The target is a YbjN domain-containing protein from a Candidatus Lokiarchaeota archaeon.

Target sequence: MSENEDVNVDLDEVYDKVLGFIKTLKPPKIHEFKEDYKIVIPFNYKFPNNETITLNVDARLSKRWIQIKALIILKQSLPDMENLEQALHKKMLQDNFKFAEVTYSIDDTGNIFAEADMPVNTDFNNFKSEFVSIVFALDNFFKNIIPSVSKEIKSKDTYESSMYT

Starting binder: DDDDELQARFERALRNGDDPLLALLAYMVARQREIQREFDGDDDVSAIDWLRDIDPDAEEDYKRRLER

A model of the two together, with the target as the first chain:
Amino acid sequence: MSENEDVNVDLDEVYDKVLGFIKTLKPPKIHEFKEDYKIVIPFNYKFPNNETITLNVDARLSKRWIQIKALIILKQSLPDMENLEQALHKKMLQDNFKFAEVTYSIDDTGNIFAEADMPVNTDFNNFKSEFVSIVFALDNFFKNIIPSVSKEIKSKDTYESSMYT
Amino acid sequence: DDDDELQARFERALRNGDDPLLALLAYMVARQREIQREFDGDDDVSAIDWLRDIDPDAEEDYKRRLER
């Protein structure tokens, strides 16, 4: 009996397994795009001023990998401001050093993501751990990284700015 | 080329001495809502409420990792 390593992986089985994992986690909504082997989970994210946005967590499935990717913020949703992106990226990299599972990233356009990858033979407990880490990274970005960067703005916005009206 | 009323409001907020965090959040939220229309927001359960329900210890565990 001989076989290739991938001959036993059925992408439809991977899809059904991951969908089952996601349903067990009982997210608020699930949008299925089975033709693309993609599942999208929108979360409502609430800020301290009670404003909300939707943050989408995408699961993309292949024969070897389950990829979870969540868009945090589009580059064009960042104001044009000196050193804002550099400060954000620095904090993201510092937190990446401390994370075990999730990673902050940027794409070619500069959009900011949280990502986690795992093999398709992942069990539920590992899938849950990776999925939870994505949601924590989303929260950490807005609750810790953004405020930290905003303090750097205030620190640089010193006496010289206040001299003009 | 004036293509951004939100940018002007952000700059004015900083000039007026408003809290930089609130100015950033206001800009980011407004712009993100303007661009992102793919899926409706659902006001049933927030992401952090879901996280705390699904894995009550995770938030504290991750906070401890970041403090190191």

All structures and binding effects described here are computational predictions, with no experimental measurements behind them.

## Variant 1: Q36R, E59L

With Q36R and E59L, the binder scores level with the starting design, which remains the baseline. Its loop residue Gln36 hydrogen-bonds to the backbone of target Thr54, whereas arginine finds no lasting partner. In binder helix 4, Leu59 removes a negative charge near target Asp139 but only grazes Phe136. The lost bond and the relieved repulsion may offset each other.

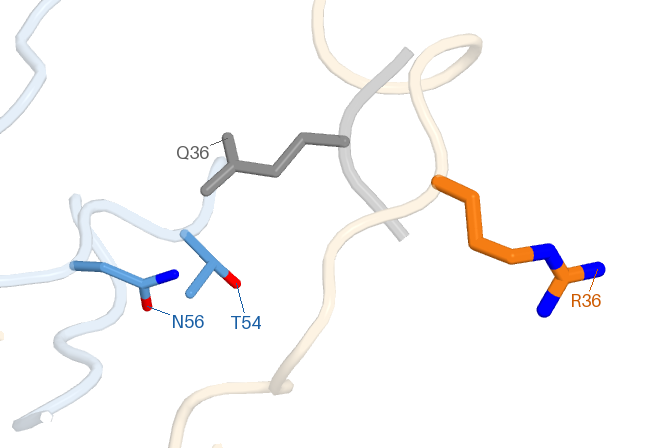
Q36R near target Thr54 and Asn56, with the old side chain in gray, the new one in orange and target residues in blue. Only one of the repeated predictions is pictured each time, with dashes for its possible hydrogen bonds; the text follows the consensus of the predictions, so the two can differ.

## Variant 2: I54Y, D55I

I54Y and D55I leave the prediction essentially unchanged and are not kept. At the end of binder helix 3, Tyr54 rests against target Lys26, giving up isoleucine's contact with Leu25 and its backbone hydrogen bond to Lys128. Binder Ile55 picks up Leu25 while still touching Lys128 and Val132, so the contacts are largely redistributed.

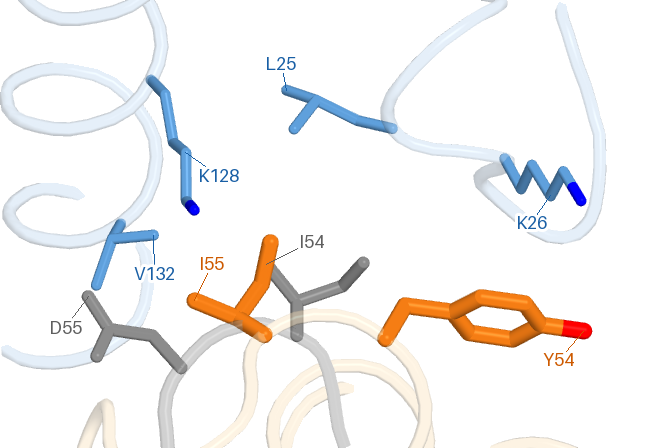
D55I and I54Y beside target Leu25, Lys26, Lys128 and Val132.

## Variant 3: L21F, I54V

Combining L21F with I54V makes no clear difference in silico, and the baseline stands. In binder helix 2, Phe21 keeps leucine's contacts with target Ile146 and Pro147 but loses Ser150, so the larger ring reaches nothing new. Binder Val54 preserves both the Leu25 contact and the backbone bond to Lys128.

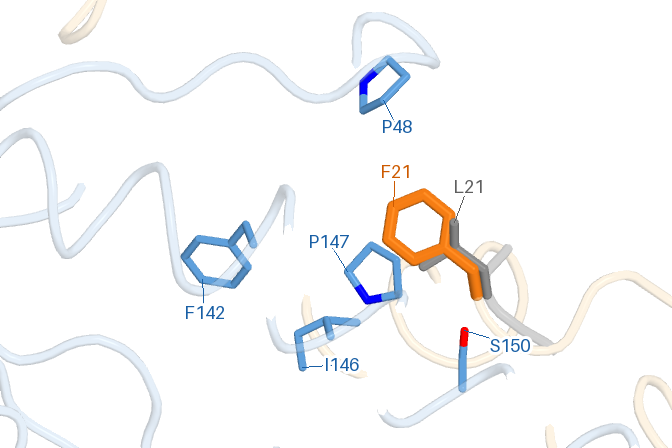
L21F among target Pro48, Phe142, Ile146, Pro147 and Ser150.

## Variant 4: F10Y, E59N

The variant carrying F10Y and E59N underperforms in silico and is dropped. In binder helix 1, Tyr10 meets target Pro79 and Met81 just as phenylalanine does, though its hydroxyl may suit these nonpolar neighbors poorly. Binder Asn59 removes the like-charge pairing with Asp139 and only brushes Phe136. The contacts offer no clear cause for the decline.

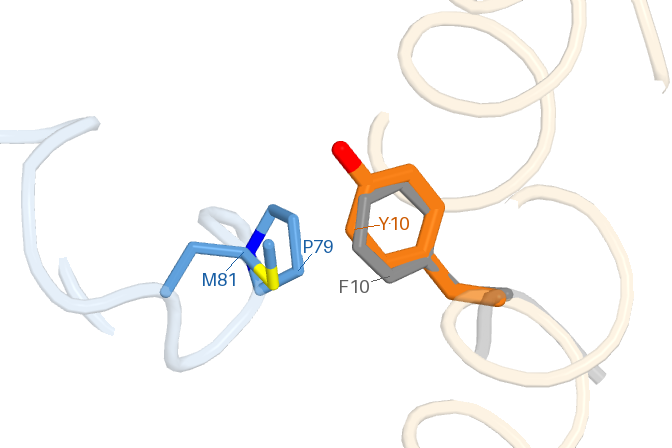
F10Y against target Pro79 and Met81.

## Variant 5: P20W, W50V

P20W and W50V are predicted to destabilize the complex severely, and both are discarded. No reliable binding arrangement emerges, so only the old contacts can be read. Binder Pro20 lies against target Ile153 and Lys154. Binder Trp50, in helix 3, fills a hydrophobic site formed by Phe43, Phe131, Val132 and Val135 and hydrogen-bonds to the Leu25 backbone. Valine probably cannot fill that space, although the added bulk at position 20 may also contribute.

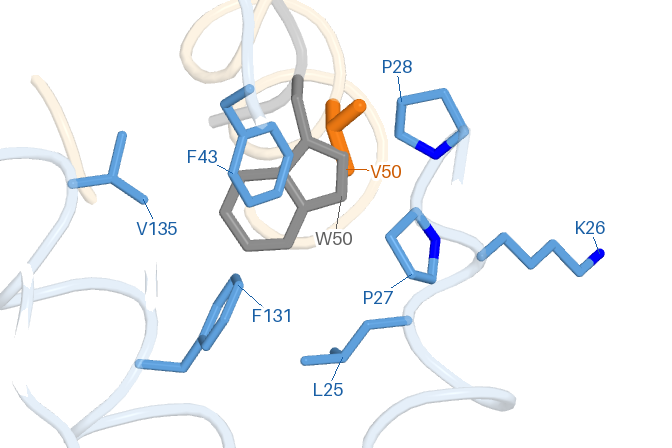
W50V at the site around target Leu25, Lys26, Pro27, Pro28, Phe43, Phe131 and Val135.

## Variant 6: L24F, Y62W

L24F with Y62W scores below the baseline and is set aside. Binder Phe24 adds target Leu78 and Ile146 while losing Ser150, but neighboring binder Met28 loses those same two hydrophobic partners, suggesting competition for space. In helix 4, Trp62 gains target Phe99 and Val102 at the cost of tyrosine's hydrogen bond to Glu101.

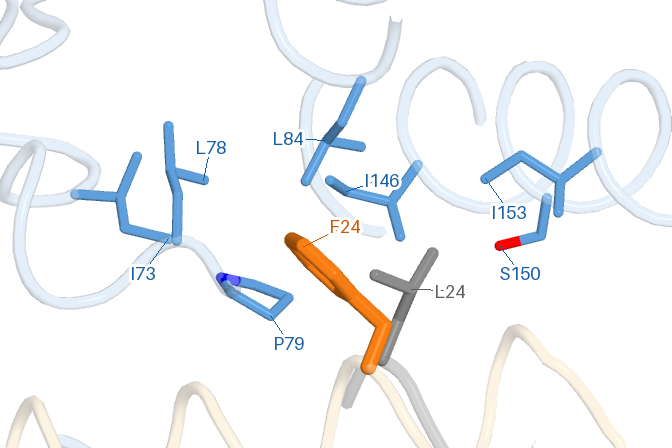
L24F among target Ile73, Leu78, Pro79, Leu84, Ile146, Ser150 and Ile153.

## Variant 7: G41P, V45R

G41P and V45R, both in the loop between binder helices 2 and 3, come out even in the prediction, so the baseline holds. Pro41 trades glycine's backbone hydrogen bond to target Thr54 for contact with Pro42 and Asn44. Arg45 exchanges valine's contact with target Pro28 for a hydrogen bond to the Lys26 backbone. The two trades appear to balance.

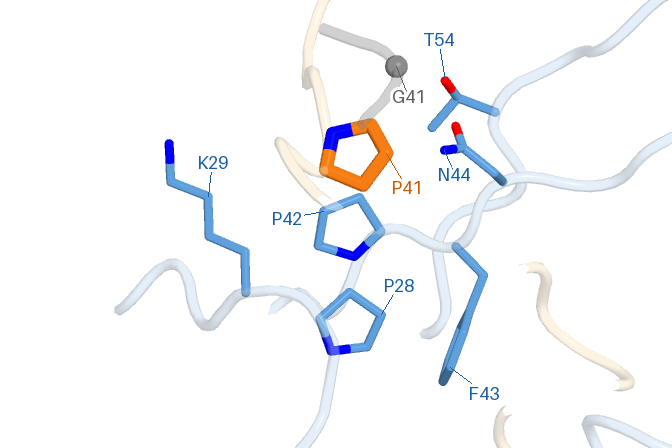
G41P near target Pro28, Lys29, Pro42, Phe43, Asn44 and Thr54, with the old binder superimposed on the new pose.

## Variant 8: M28L, G41P, A47I

Together, M28L, G41P and A47I outperform the baseline in silico, and this variant takes its place. In binder helix 3, Ile47 retains alanine's contact with target Phe43 and its backbone bond to Asn44, and extends to hydrophobic Val135. Binder Pro41 settles against Pro42, Phe43, Asn44 and Thr54 and may stiffen the loop. Binder Leu28 touches only Ser77 and Leu78, giving up methionine's reach to Ile73, Phe142 and Ile146.

Since G41P brings no gain in variant 7, better filling at position 47 is a plausible explanation, but no edit is isolated.

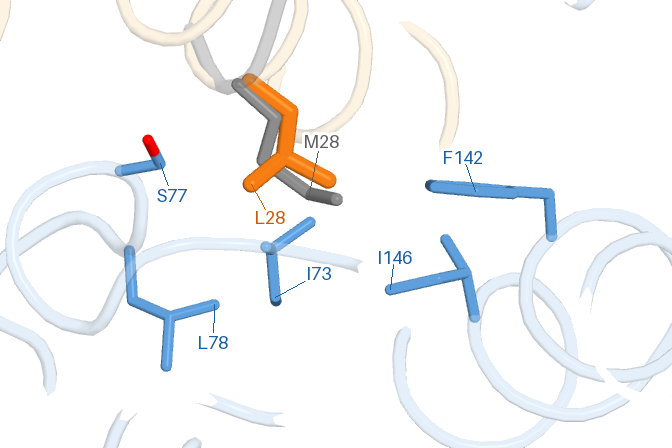
M28L beside target Ile73, Ser77, Leu78, Phe142 and Ile146.

## Variant 9: Q7H, Y62V

Q7H plus Y62V comes out behind the new baseline in the prediction and is not retained. Binder His7 reproduces glutamine's contacts with target Pro79 and Asp80, including the hydrogen bond to the latter's backbone. Binder Val62 still touches Phe136. Elsewhere, binder Tyr27 loses target Ser77, but so small a change hardly explains the result.

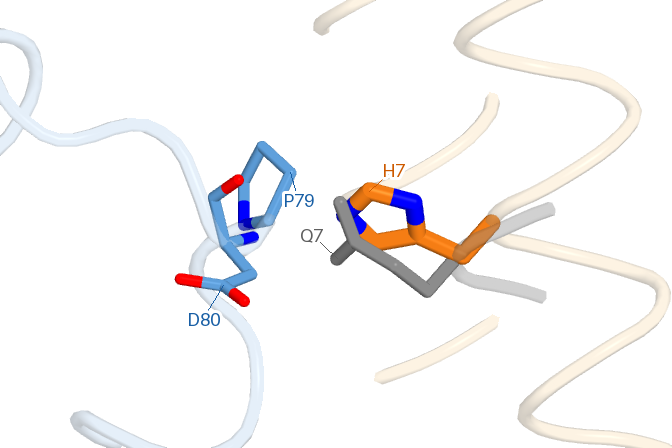
Q7H next to target Pro79 and Asp80.

## Variant 10: V29R, I47T, W50F

The combination of V29R, I47T and W50F scores far below the baseline and is abandoned. Binder Arg29 loses target Ile53 and takes over the Glu51 salt bridge and Thr52 backbone bond from binder Arg33, so it adds no new polar link. The more polar Thr47 no longer reaches target Val135. Phe50 stays in the hydrophobic site but, lacking tryptophan's ring NH, loses the hydrogen bonds to the backbone of target Leu25 and Lys26. Any of these losses could contribute.

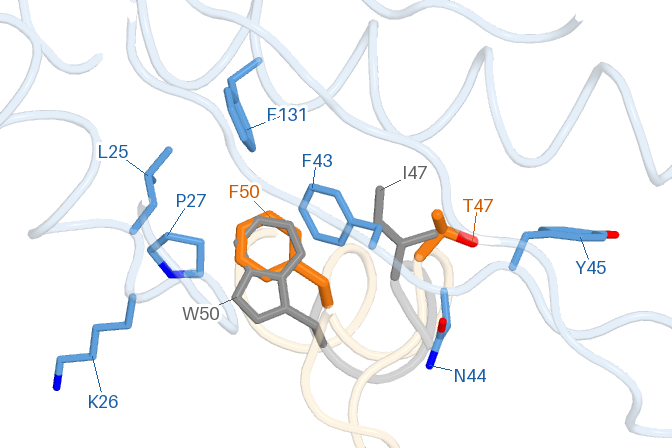
W50F and I47T near target Leu25, Lys26, Pro27, Phe43, Asn44, Tyr45 and Phe131.

## Variant 11: L24M, I47L

L24M and I47L are predicted to destabilize the complex, and neither is carried forward. Binder Met24 keeps target Leu84 and gains Ser150 but releases Pro79 and Ile146. Binder Leu47 adds Tyr45 and Leu138 to isoleucine's partners, while binder Glu59 moves near the like-charged Asp139. Wider contact at position 47 may not make up for poorer hydrophobic packing at 24.

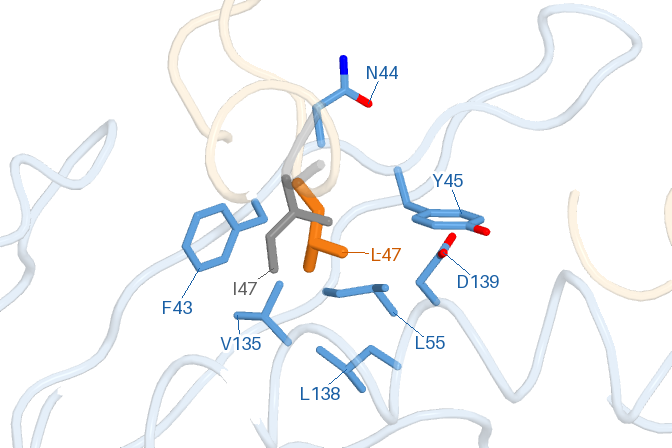
I47L among target Phe43, Asn44, Tyr45, Leu55, Val135, Leu138 and Asp139.

## Variant 12: F10I, L51M

With F10I and L51M, the design underperforms by a wide margin in silico, leaving the baseline in place. Binder Ile10 loses target Pro79 and scarcely reaches Met81, both of which the phenylalanine ring covers. Binder Met51 retains Val132, Val135 and Phe136. The missing ring is the more visible cause, though methionine's flexibility and a lost salt bridge between binder Asp55 and target Lys128 may also matter.

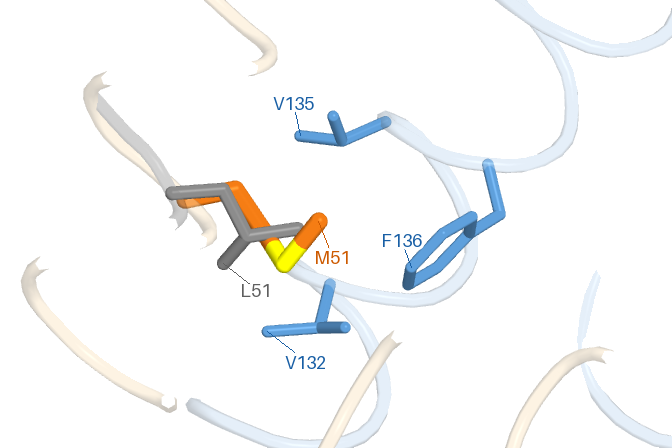
L51M facing target Val132, Val135 and Phe136.

## Variant 13: L28W, R33K

Pairing L28W with R33K puts the variant behind in the prediction, and it is dropped. Binder Trp28 reaches target Ile73, Phe142 and Ile146 but leaves Ser77 and Leu78. Nearby, binder Val29 loses Ile53 and Gln32 loses its hydrogen bond to Ser77, as if the large ring shifts helix 2. Binder Lys33 keeps the Glu51 salt bridge without arginine's bond to the Thr52 backbone.

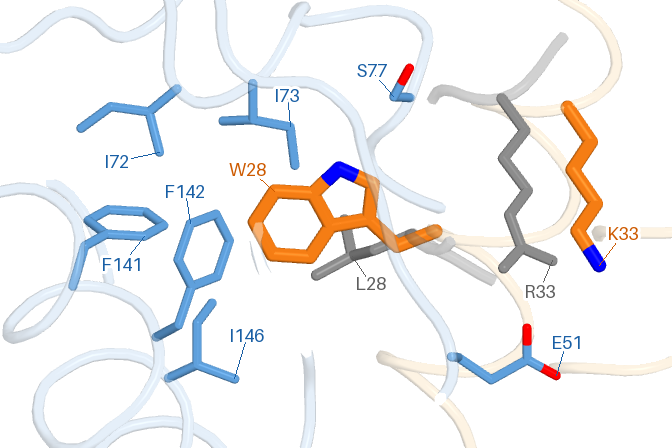
L28W and R33K with target Glu51, Ile72, Ile73, Ser77, Phe141, Phe142 and Ile146.

## Variant 14: I35V, V45R

I35V and V45R are predicted to stabilize the complex, and both enter the baseline. At the end of binder helix 2, Val35 keeps target Leu74 and lets go of Gln76. Binder Arg45, like valine, only skims Asn44. These contacts do not explain the gain. The loop may sit more favorably, since binder Asp43 now meets target Pro28 and binder Ser46 hydrogen-bonds to the backbone of target Lys46.

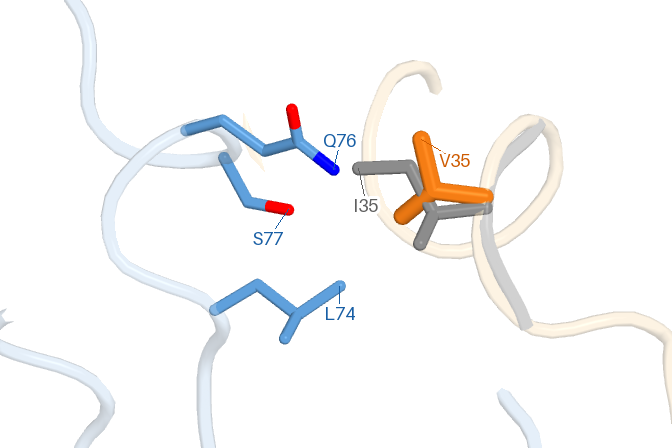
I35V near target Leu74, Gln76 and Ser77.

## Variant 15: E11L, R33K

E11L with R33K scores on a par with the baseline and is not adopted. Binder Glu11 lies at the fringe, close to target Asp80, and leucine there holds no persistent contact. Lys33 again keeps the salt bridge to target Glu51 and loses the Thr52 bond. Positive charge may be enough here, which makes Trp28 the likelier problem in variant 13.

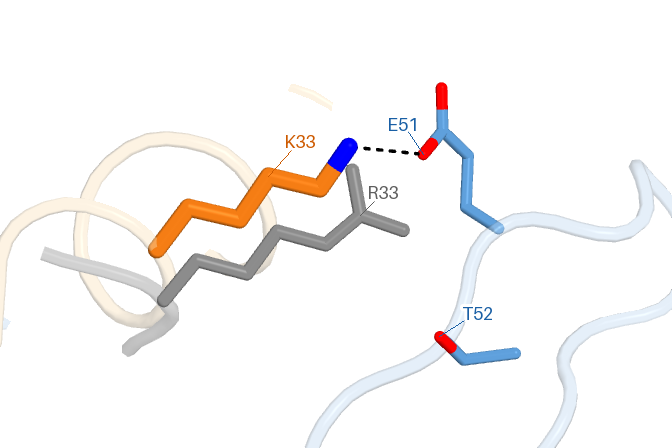
R33K beside target Glu51 and Thr52.

## Variant 16: L14V, L24M

The L14V and L24M variant underperforms in silico, so the baseline is unchanged. In binder helix 1, Leu14 rests on target Met81 and Ile153, while the shorter valine makes only glancing contact with Met81 and Asp157. Binder Met24 loses Pro79, as in variant 11. Both edits thin the hydrophobic contact in this region, which plausibly accounts for the decline.

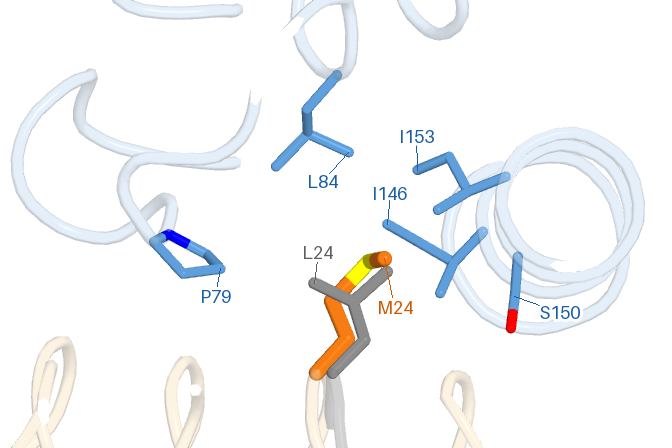
L24M among target Pro79, Leu84, Ile146, Ser150 and Ile153.

## Variant 17: Q32I, E38A

Q32I and E38A come out ahead in the prediction and are kept. Binder Gln32 hydrogen-bonds to target Ser77 and the backbone of Ile72 and Leu74; isoleucine instead nestles against Phe47, Ile53 and Ile73. Binder Gln36 now supplies those hydrogen bonds. In the loop, Ala38 touches target Thr54 and Leu55, where glutamate has no stable partner. The pair probably helps by adding nonpolar contact while the target's polar groups stay satisfied.

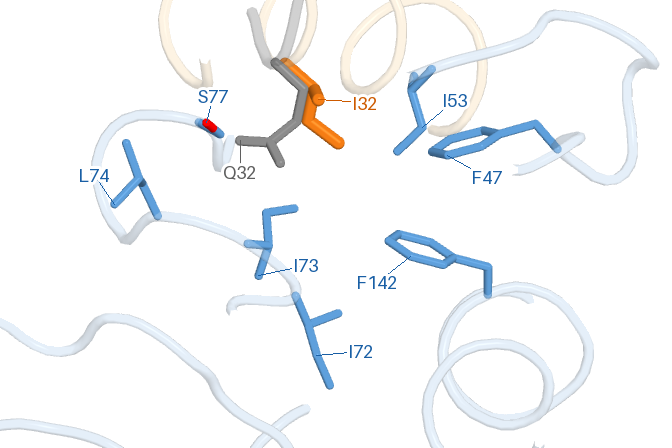
Q32I among target Phe47, Ile53, Ile72, Ile73, Leu74, Ser77 and Phe142.

## What the predictions favor

The best design is variant 17, carrying M28L, Q32I, I35V, E38A, G41P, V45R and A47I. It far outperforms the start in silico, with a confidently modelled interface.

Final binder: DDDDELQARFERALRNGDDPLLALLAYLVARIREVQRAFDPDDDRSIIDWLRDIDPDAEEDYKRRLER

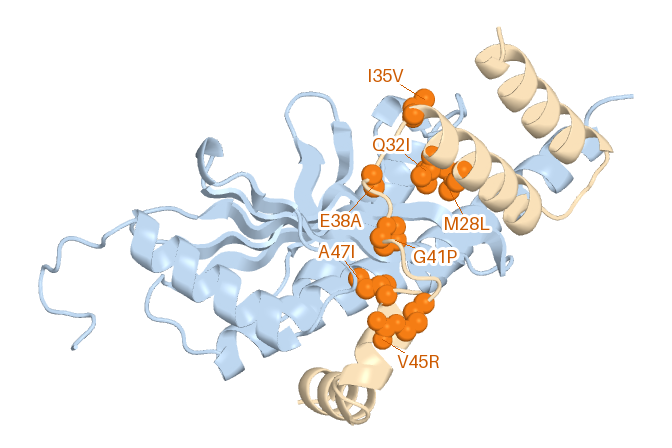
The whole final complex, with the target in pale blue, the binder in pale orange and side chains that differ from the start as orange spheres.

Because every variant combines edits, preferences at single positions are inferences. The predictions favor hydrophobic contact across two main regions of the target. In the first, binder Phe10 and Leu14 cover the surface around target Pro79, Met81 and Ile153. Alongside them, medium-sized aliphatic side chains at binder positions 24, 28, 29 and 32 line target Phe47, Ile53, Ile73, Leu78 and Ile146. In the second, binder Ile47, Trp50 and Leu51 cover target Phe43, Phe131, Val132, Val135 and Phe136, with tryptophan also bonding to the target backbone.

Around these regions, the favored design has a positive charge at binder position 33 facing target Glu51, a glutamine at 36 bonding to Ser77 and the nearby backbone, and compact Ala38 and Pro41 in the loop. Binder positions 11, 21, 54 and 55 appear more tolerant.

The predictions argue against replacing binder Trp50 or Phe10, shortening Leu14, putting methionine at 24, or fitting large rings at 24 and 28. They also disfavor the variant with arginine at 29 and threonine at 47, both otherwise nonpolar sites. A side chain that reaches more of the target is not favored for that alone, especially when its neighbors lose their hold.